Substitutions in a minibinder against a bacterial YokE-like PH domain

The starting design is a 93-residue minibinder that lies with its first strand along a bacterial YokE-like PH domain-containing protein, the target, whose sequence here may cover just one domain. All structures and effects come from computational prediction, and none has been confirmed by experiment.

Target sequence: MGIYQVREDGKNGTVEVQDDRIIRTRKKLVGKDDVQTIPLKSVSGVHHDRKTLGTDQVRLDVGSISYEWKVSQAEAMVAELHQKMYGV

Starting design: NNDDDDDALIIRMLRALKANEGDIGLPRKILDIFVDRKKDDDGDDVITITIVYDDGGVVDSVTFTLKELLAYVKKYPKDPRAFLRFLIRKARQ

Modelled complex:
């Protein structure tokens, strides 16, 4: 189960990939971090946007909502998502 | 000599920075390095390098035009640790 350092809308965060869920954490300037659980069954798409000069982006589609992150270890995150979603 | 060669030099240095994360002789350890490329109002490429530390989301961030970044990369041709220390010092100015 991997925990991935990400940036989302210019803020630090993490994405943890578990067997049946994703834990999305966003750092906040004030107050406690935002923590959200996304069931893997709800994920309809995973897109990896490779960058030539820059950190790769990963987009996660969950119904009509899309989450987009810059991910330093994007290949590992996408591989783990695929493994957990499709058993490969 | 051309734009592809300059891009390759920058890419090689940024990859080398990534390999030199961790203990660099500072009280904090570098957890991760992120790079963002965008256009400014004049259409020039602007590169922001963000260094994320392992203590509560503290970051150092610097922004260069692509030309500035290339010039600085050429000053540290085979010394990614020195370039990384330069970036941190620059961020704290």
């Amino acid at each position: 189960m991997g925990i991935y350092q990400v940036r989302e809308d210019g803020k630090n965060g993490t994405v943890e990939v578990q067997d049946d869920r994703i834990i999305r954490t966003r750092k906040k300037l004030v107050g406690k971090d935002d923590v959200q659980t996304i069931p893997l069954k709800s994920v309809s798409g995973v897109h990896h946007d490779r960058k030539t000069l820059g950190t790769d982006q990963v987009r996660l589609d969950v119904g009509s909502i899309s989450y987009e992150w810059k991910v330093s270890q994007a290949e590992a995150m996408v591989a783990e998502l695929h493994q957990k979603m499709y058993g490969v | 000599n051309n734009d592809d060669d300059d891009d390759a030099l920058i890419i090689r240095m940024l990859r080398a920075l990534k390999a030199n994360e961790g203990d660099i002789g500072l009280p904090r350890k570098i957890l991760d390095i992120f790079v963002d490329r965008k256009k400014d109002d004049d259409g020039d490429d602007v590169i922001t390098i963000t260094i994320v530390y392992d203590d509560g989301g503290v970051v150092d961030s610097v922004t260069f035009t692509l030309k500035e970044l290339l010039a600085y990369v050429k000053k540290y041709p085979k010394d990614p640790r020195a370039f990384l220390r330069f970036l941190i010092r620059k961020a704290r100015q």

On the binder's first strand, Leu31 rests against target Gln5, Asp32 hydrogen-bonds to Ser72, Phe34 lies among several target residues, Val35 pairs its backbone with Thr55, and Asp36 forms a salt bridge with Lys70. Binder Ile10, Arg37 and Ile47 gather around target Leu53, while the second strand and the following loop face target Arg7 and Asn12. Each variant is built on the incumbent, the best design so far, and compared with it.

F34Y with T50S makes predicted binding weaker. In the incumbent, Phe34 packs against target Gln5, Val6, Arg7, Thr55, Lys70, Val71 and Ser72, and Thr50, on the second strand, lies against Arg7. The variant has no reliable pose. The added hydroxyl may fit poorly, or serine may offer Arg7 too little surface, but the two effects cannot be separated.

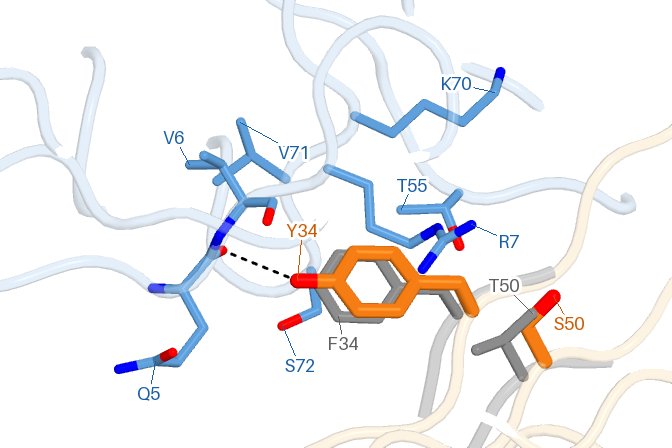
F34Y and T50S, with old side chains in gray, new ones in orange and target residues, including Gln5, Arg7, Thr55 and Lys70, in blue. Here and below, any dashes link polar atoms that lie close in one sampled model; only those that persist from model to model count as bonds in the text.

With K18A, binding is expected to decrease relative to the incumbent. Lys18, on the binder's first helix, only grazes target Ser72, yet the alanine variant cannot be placed with confidence. So slight a contact does not explain the loss.

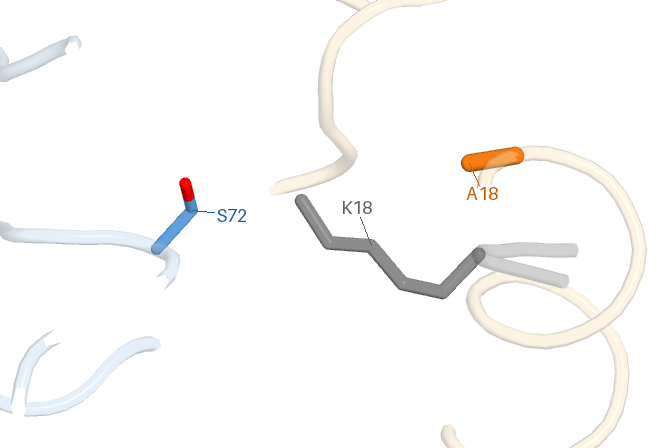
K18A, overlaid on the earlier pose, beside target Ser72.

F34L with V59L seems, in the model, to strongly disfavor complex formation. Leucine replaces both the broad ring at 34 and a loop valine that brushes target Arg7 and Asn12, and no dependable pose results. Losing the ring is a plausible cause, though both substitutions may contribute.

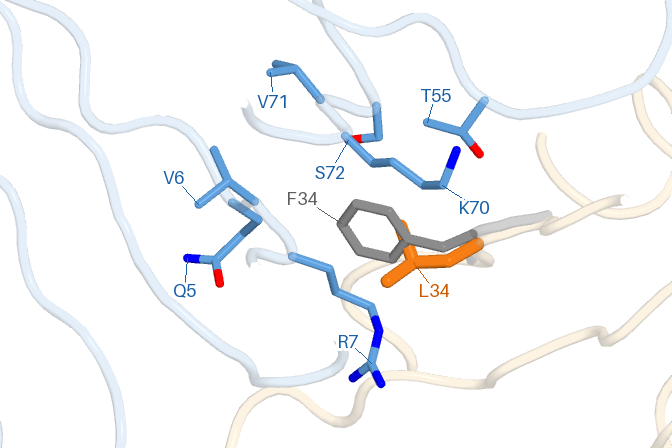
F34L, overlaid on the earlier pose, among target residues including Gln5, Arg7, Thr55 and Lys70.

If T50I and V59T go ahead, the incumbent is predicted to be outperformed. Ile50 packs against target Arg7 as threonine did, and Thr59, like valine, only skims Arg7 and Asn12. Isoleucine may cover the arginine's aliphatic stem better, and threonine may suit the polar surroundings, but the unchanged contacts do not settle it. Both are carried forward.

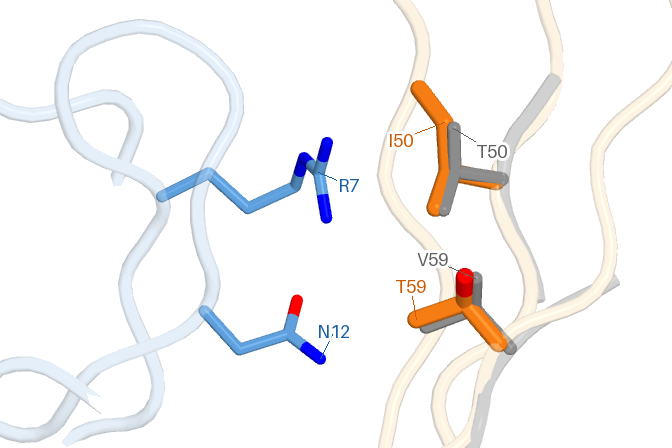
T50I and V59T beside target Arg7 and Asn12.

For I10L with L31A, modelled binding deteriorates. On the first helix, Leu10 retains the contact with target Leu53, whereas Ala31 no longer holds steadily against Gln5. Shortening residue 31 is the more visible change, although the different branching at 10 could also matter.

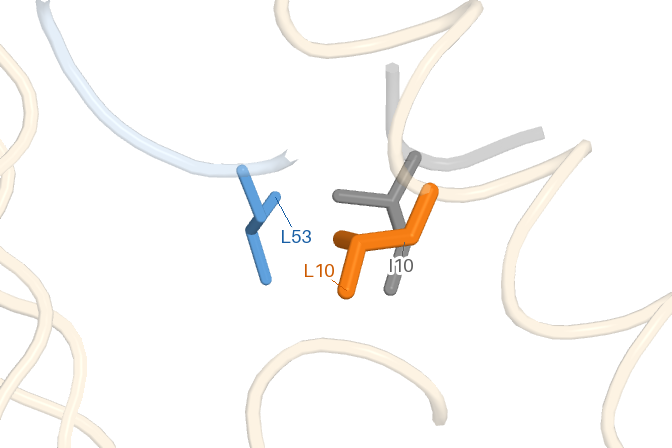
I10L next to target Leu53.

For predicted binding, D32E is highly detrimental. Asp32 packs against target Gln5 and hydrogen-bonds to Ser72; with glutamate, the binder's placement becomes uncertain. The charge is the same, so the extra methylene probably puts the carboxylate in a less suitable spot.

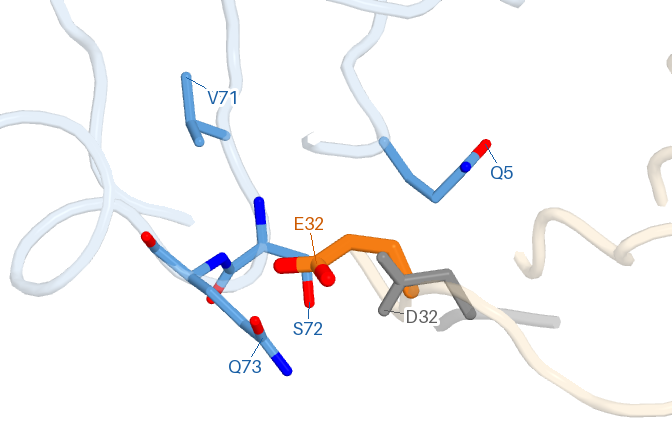
D32E, overlaid on the earlier pose, near target Gln5, Val71, Ser72 and Gln73.

D36Q with R37Y makes computed binding much weaker. The incumbent has a salt bridge from Asp36 to target Lys70 and a faint contact from Arg37 to Leu53, while the variant yields no trustworthy pose. Neutral glutamine cannot form that salt bridge, which is a likely cost, but the bulky tyrosine may share the blame.

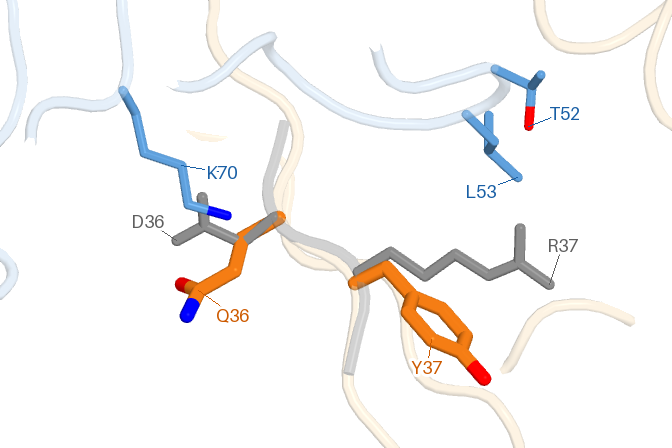
D36Q and R37Y, overlaid on the earlier pose, with target Thr52, Leu53 and Lys70.

Once F34M and R37Q are introduced, binding is expected to fall sharply. A flexible chain replaces the widely packed ring at 34, and position 37, at the fringe of target Leu53, loses its charge. Again the pose is unresolved. Methionine may fill the ring's space poorly, though it is not tested alone.

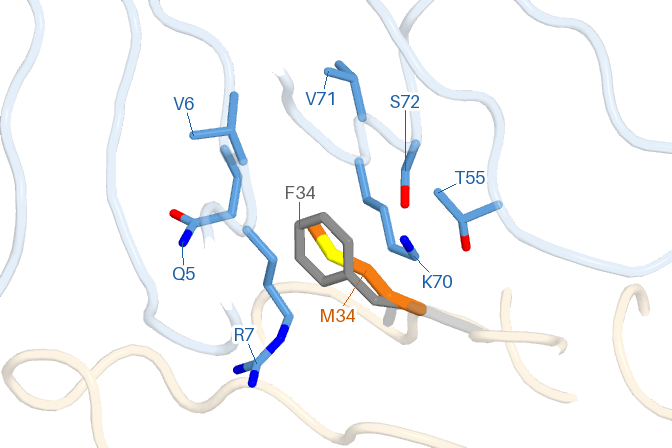
F34M among target residues including Gln5, Arg7, Thr55 and Lys70.

Relative to the incumbent, T59D is predicted to favor complex formation. Where threonine hardly reached target Arg7 and Asn12, aspartate forms a salt bridge with the first and a hydrogen bond with the second. Placing a carboxylate beside the arginine apparently outweighs the loss of a backbone hydrogen bond from binder Gly57 to Asn12. Asp59 joins the incumbent.

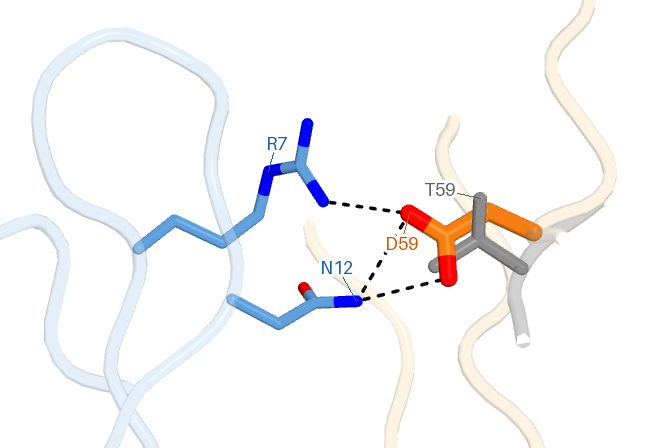
T59D with target Arg7 and Asn12.

Set against D32N with I50V, the incumbent remains the better predicted binder. Asn32 keeps the hydrogen bond to target Ser72 and adds packing on Gln5, and Val50 still meets Arg7, but binder Phe34 loses touch with Gln5 and Ser72. The missing charge at 32 or the smaller side chain at 50 may be unsettling the ring between them.

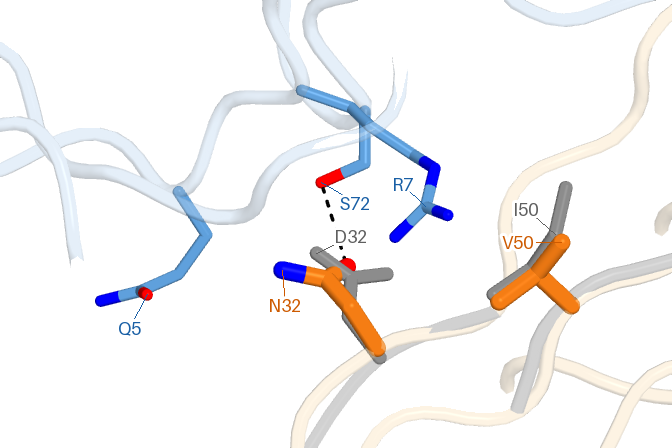
D32N and I50V with target Gln5, Arg7 and Ser72.

With I11Y and R37K, modelled binding deteriorates greatly. The pose shifts: helix residue 11 leaves target Thr52 for target Lys11, and residue 37 leaves Leu53 to pack on Leu29 and hydrogen-bond to its backbone. Binder Ile10 and Ile47 also lose Leu53, and Ile50 loses Arg7. Tyrosine may be too large for the original arrangement, although the lysine could play a part.

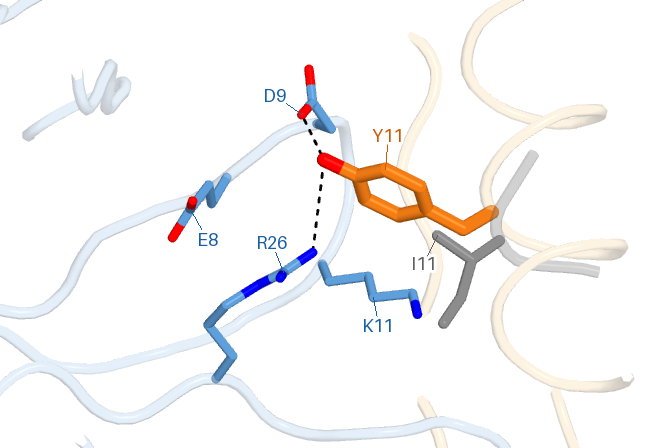
I11Y, with the old binder overlaid on the new pose, near target Glu8, Asp9, Lys11 and Arg26.

F34L, this time alone, is detrimental to predicted binding. Leucine keeps target Arg7 and Thr55 but gives up Gln5, Val6, Lys70 and Ser72. This isolates position 34 and suggests that hydrophobicity is not enough: the site seems to need the breadth of the phenyl ring.

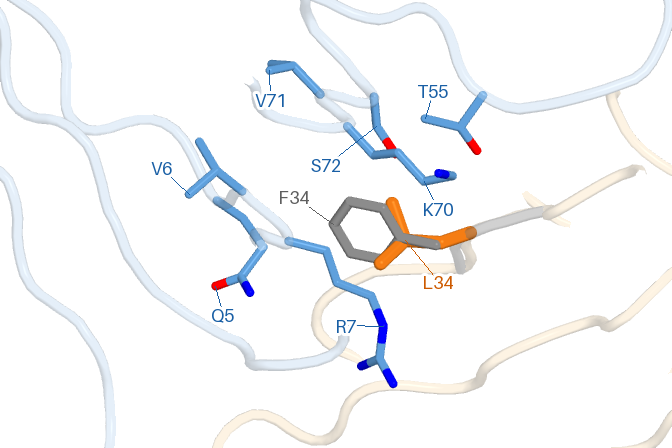
F34L among target residues including Gln5, Val6, Arg7, Thr55, Lys70 and Ser72.

D7K with R37H makes predicted binding stronger. Asp7, on the first helix, had no lasting contact, whereas Lys7 packs against target Leu53, presumably through its hydrocarbon stem. His37 maintains the contact arginine had with Leu53, and binder Ile11 now reaches that residue too. Fuller enclosure of the leucine may explain the gain, which belongs to the pair. Both substitutions are kept.

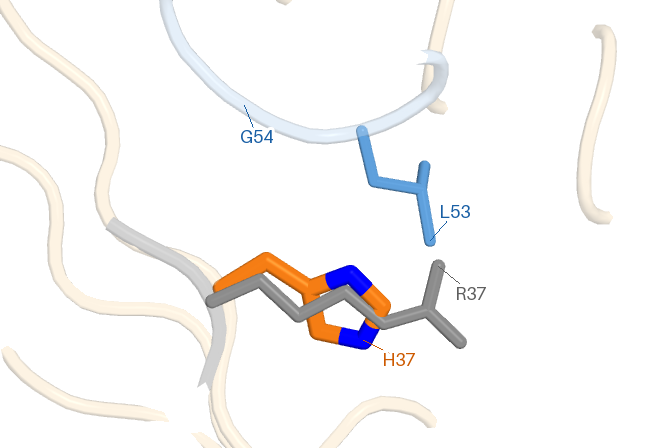
R37H beside target Leu53 and Gly54.

When L31F and D32E are combined, binding is expected to drop far below the incumbent's. Phe31 still lies against target Gln5. Glu32 hydrogen-bonds to Ser72 and packs there but leaves Gln5, and binder Phe34 loses Val71. This agrees with the earlier result for D32E alone, so the effect of Phe31 remains unclear.

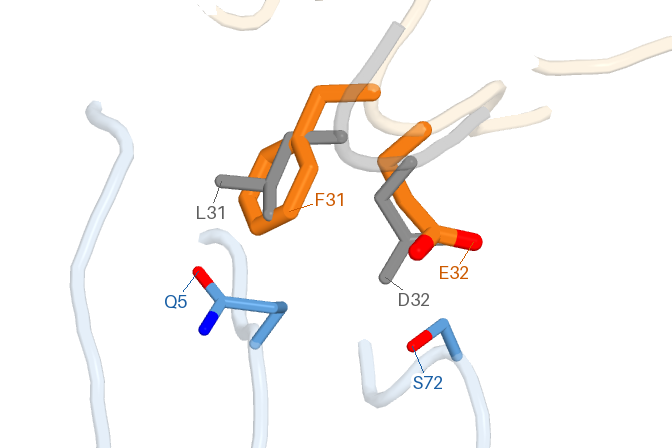
L31F and D32E with target Gln5 and Ser72.

In the model, I10W with F34E strongly disfavors complex formation. Trp10 packs on target Leu53 and adds a hydrogen bond to its backbone, but binder Ile11 loses Thr52 and Leu53, and Ile47 loses Leu53. Glu34 forms a salt bridge with Arg7 and abandons the ring's other partners. The new polar bonds appear not to repay the packing lost at both sites.

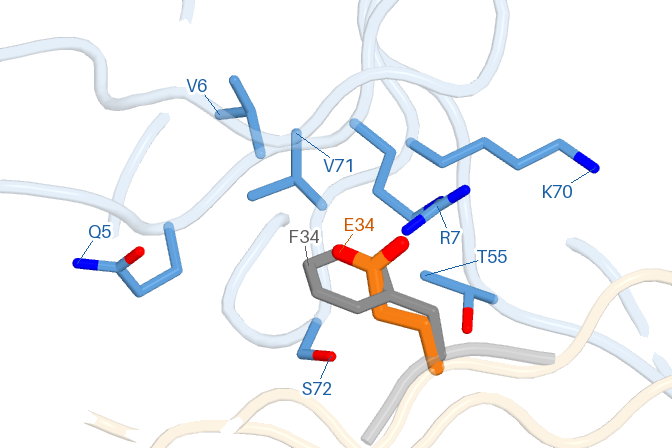
F34E among target residues including Gln5, Arg7, Thr55 and Lys70.

If D59E is made, the incumbent is predicted to stay the better binder. Glutamate retains both the salt bridge to target Arg7 and the hydrogen bond to Asn12, but binder Phe34 slips from Val71 and Ser72. The longer side chain may keep its partners only by nudging the binder out of its preferred position.

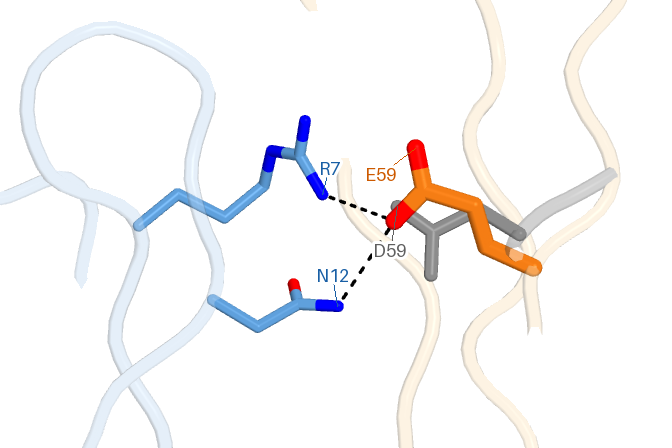
D59E with target Arg7 and Asn12.

For V35L with I50Y, computed binding declines. Leu35 preserves the packing on target Gly54 and the backbone hydrogen bonds to Thr55, and Tyr50 still lies against Arg7, so the contacts offer no explanation. One possibility is that the β-branched originals support the binder's strands better.

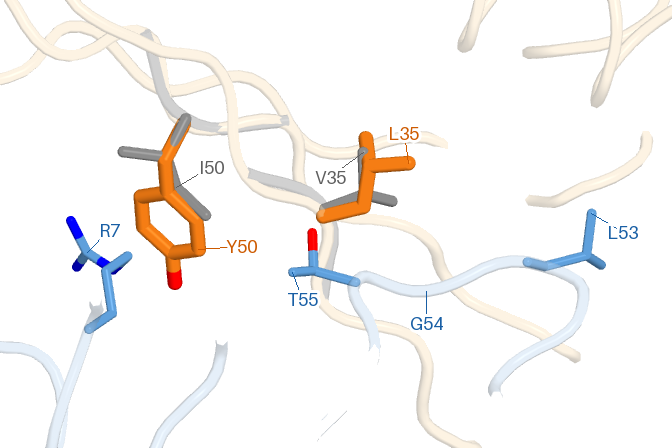
V35L and I50Y with target Arg7, Leu53, Gly54 and Thr55.

L31S with D59H is unfavorable for predicted binding. Ser31 has no steady hold on target Gln5. His59 keeps a hydrogen bond to Asn12 but not the salt bridge to Arg7, and binder Gly56 gains a backbone hydrogen bond to Asn12. Either loss could account for the result, and the new bond does not seem to compensate.

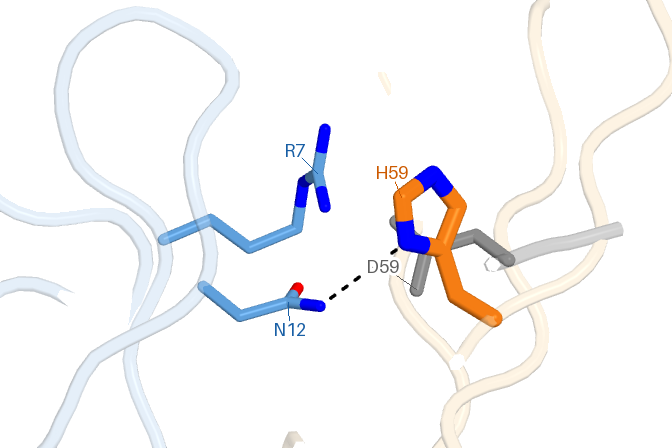
D59H with target Arg7 and Asn12.

I33L with V35H makes modelled binding weaker. Residue 33 trades a marginal contact with target Thr55 for one with Ser72. His35 retains the contacts with Gly54 and Thr55 and adds a hydrogen bond to the backbone of Leu53. The contacts do not explain the decline, though this variant also removes two β-branched residues from a strand.

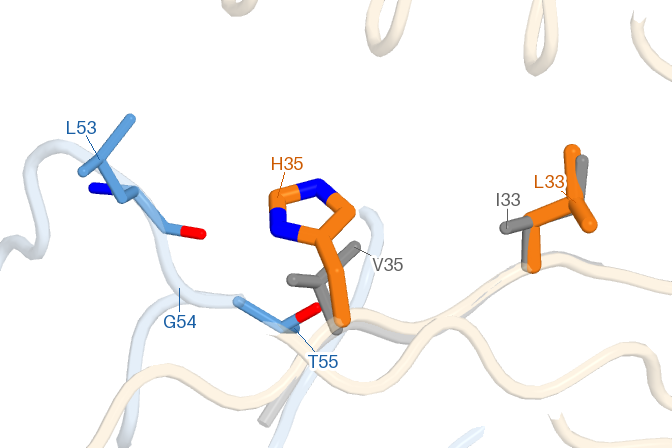
I33L and V35H near target Leu53, Gly54 and Thr55.

The best design overall carries D7K, R37H, T50I and V59D, the last reached by way of threonine. It is predicted to bind far better than the starting design, with a confidently modelled interface.

Final design: NNDDDDKALIIRMLRALKANEGDIGLPRKILDIFVDHKKDDDGDDVITIIIVYDDGGVDDSVTFTLKELLAYVKKYPKDPRAFLRFLIRKARQ

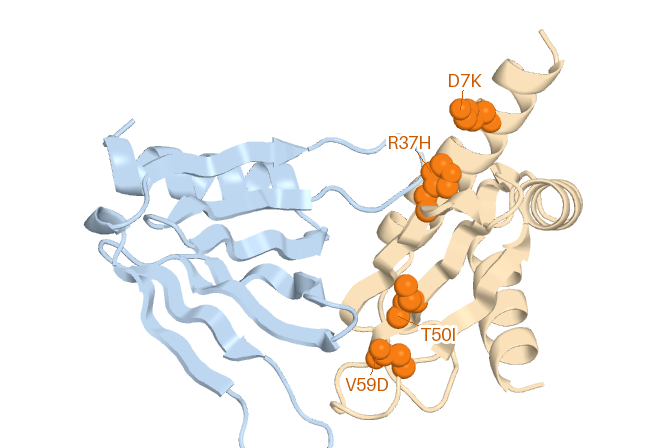
The final complex, with the target in pale blue, the binder in pale orange and side chains that differ from the start as orange spheres.

The predictions favor a binder whose first strand pairs with target Thr55 through Val35 and sets Phe34 across the surface formed by Gln5, Val6, Arg7, Thr55 and Lys70 to Ser72. Short acidic side chains suit the polar sites: Asp32 at Ser72, Asp59 at Arg7 and Asn12, and, on less direct evidence, Asp36 at Lys70. Nonpolar surface is favored from Leu31 against Gln5 and from Ile50 against Arg7, while target Leu53 appears best surrounded by binder Lys7, Ile10, Ile11, His37 and Ile47.

The predictions argue most directly against replacing Phe34, lengthening Asp32 or Asp59 to glutamate, and trimming Lys18 to alanine. Paired substitutions also caution against small residues at 31, large aromatics at 10, 11 or 50, and giving up valine at 35. Here, an added polar bond does not appear to be worth a loss of packing around binder Phe34 or target Leu53.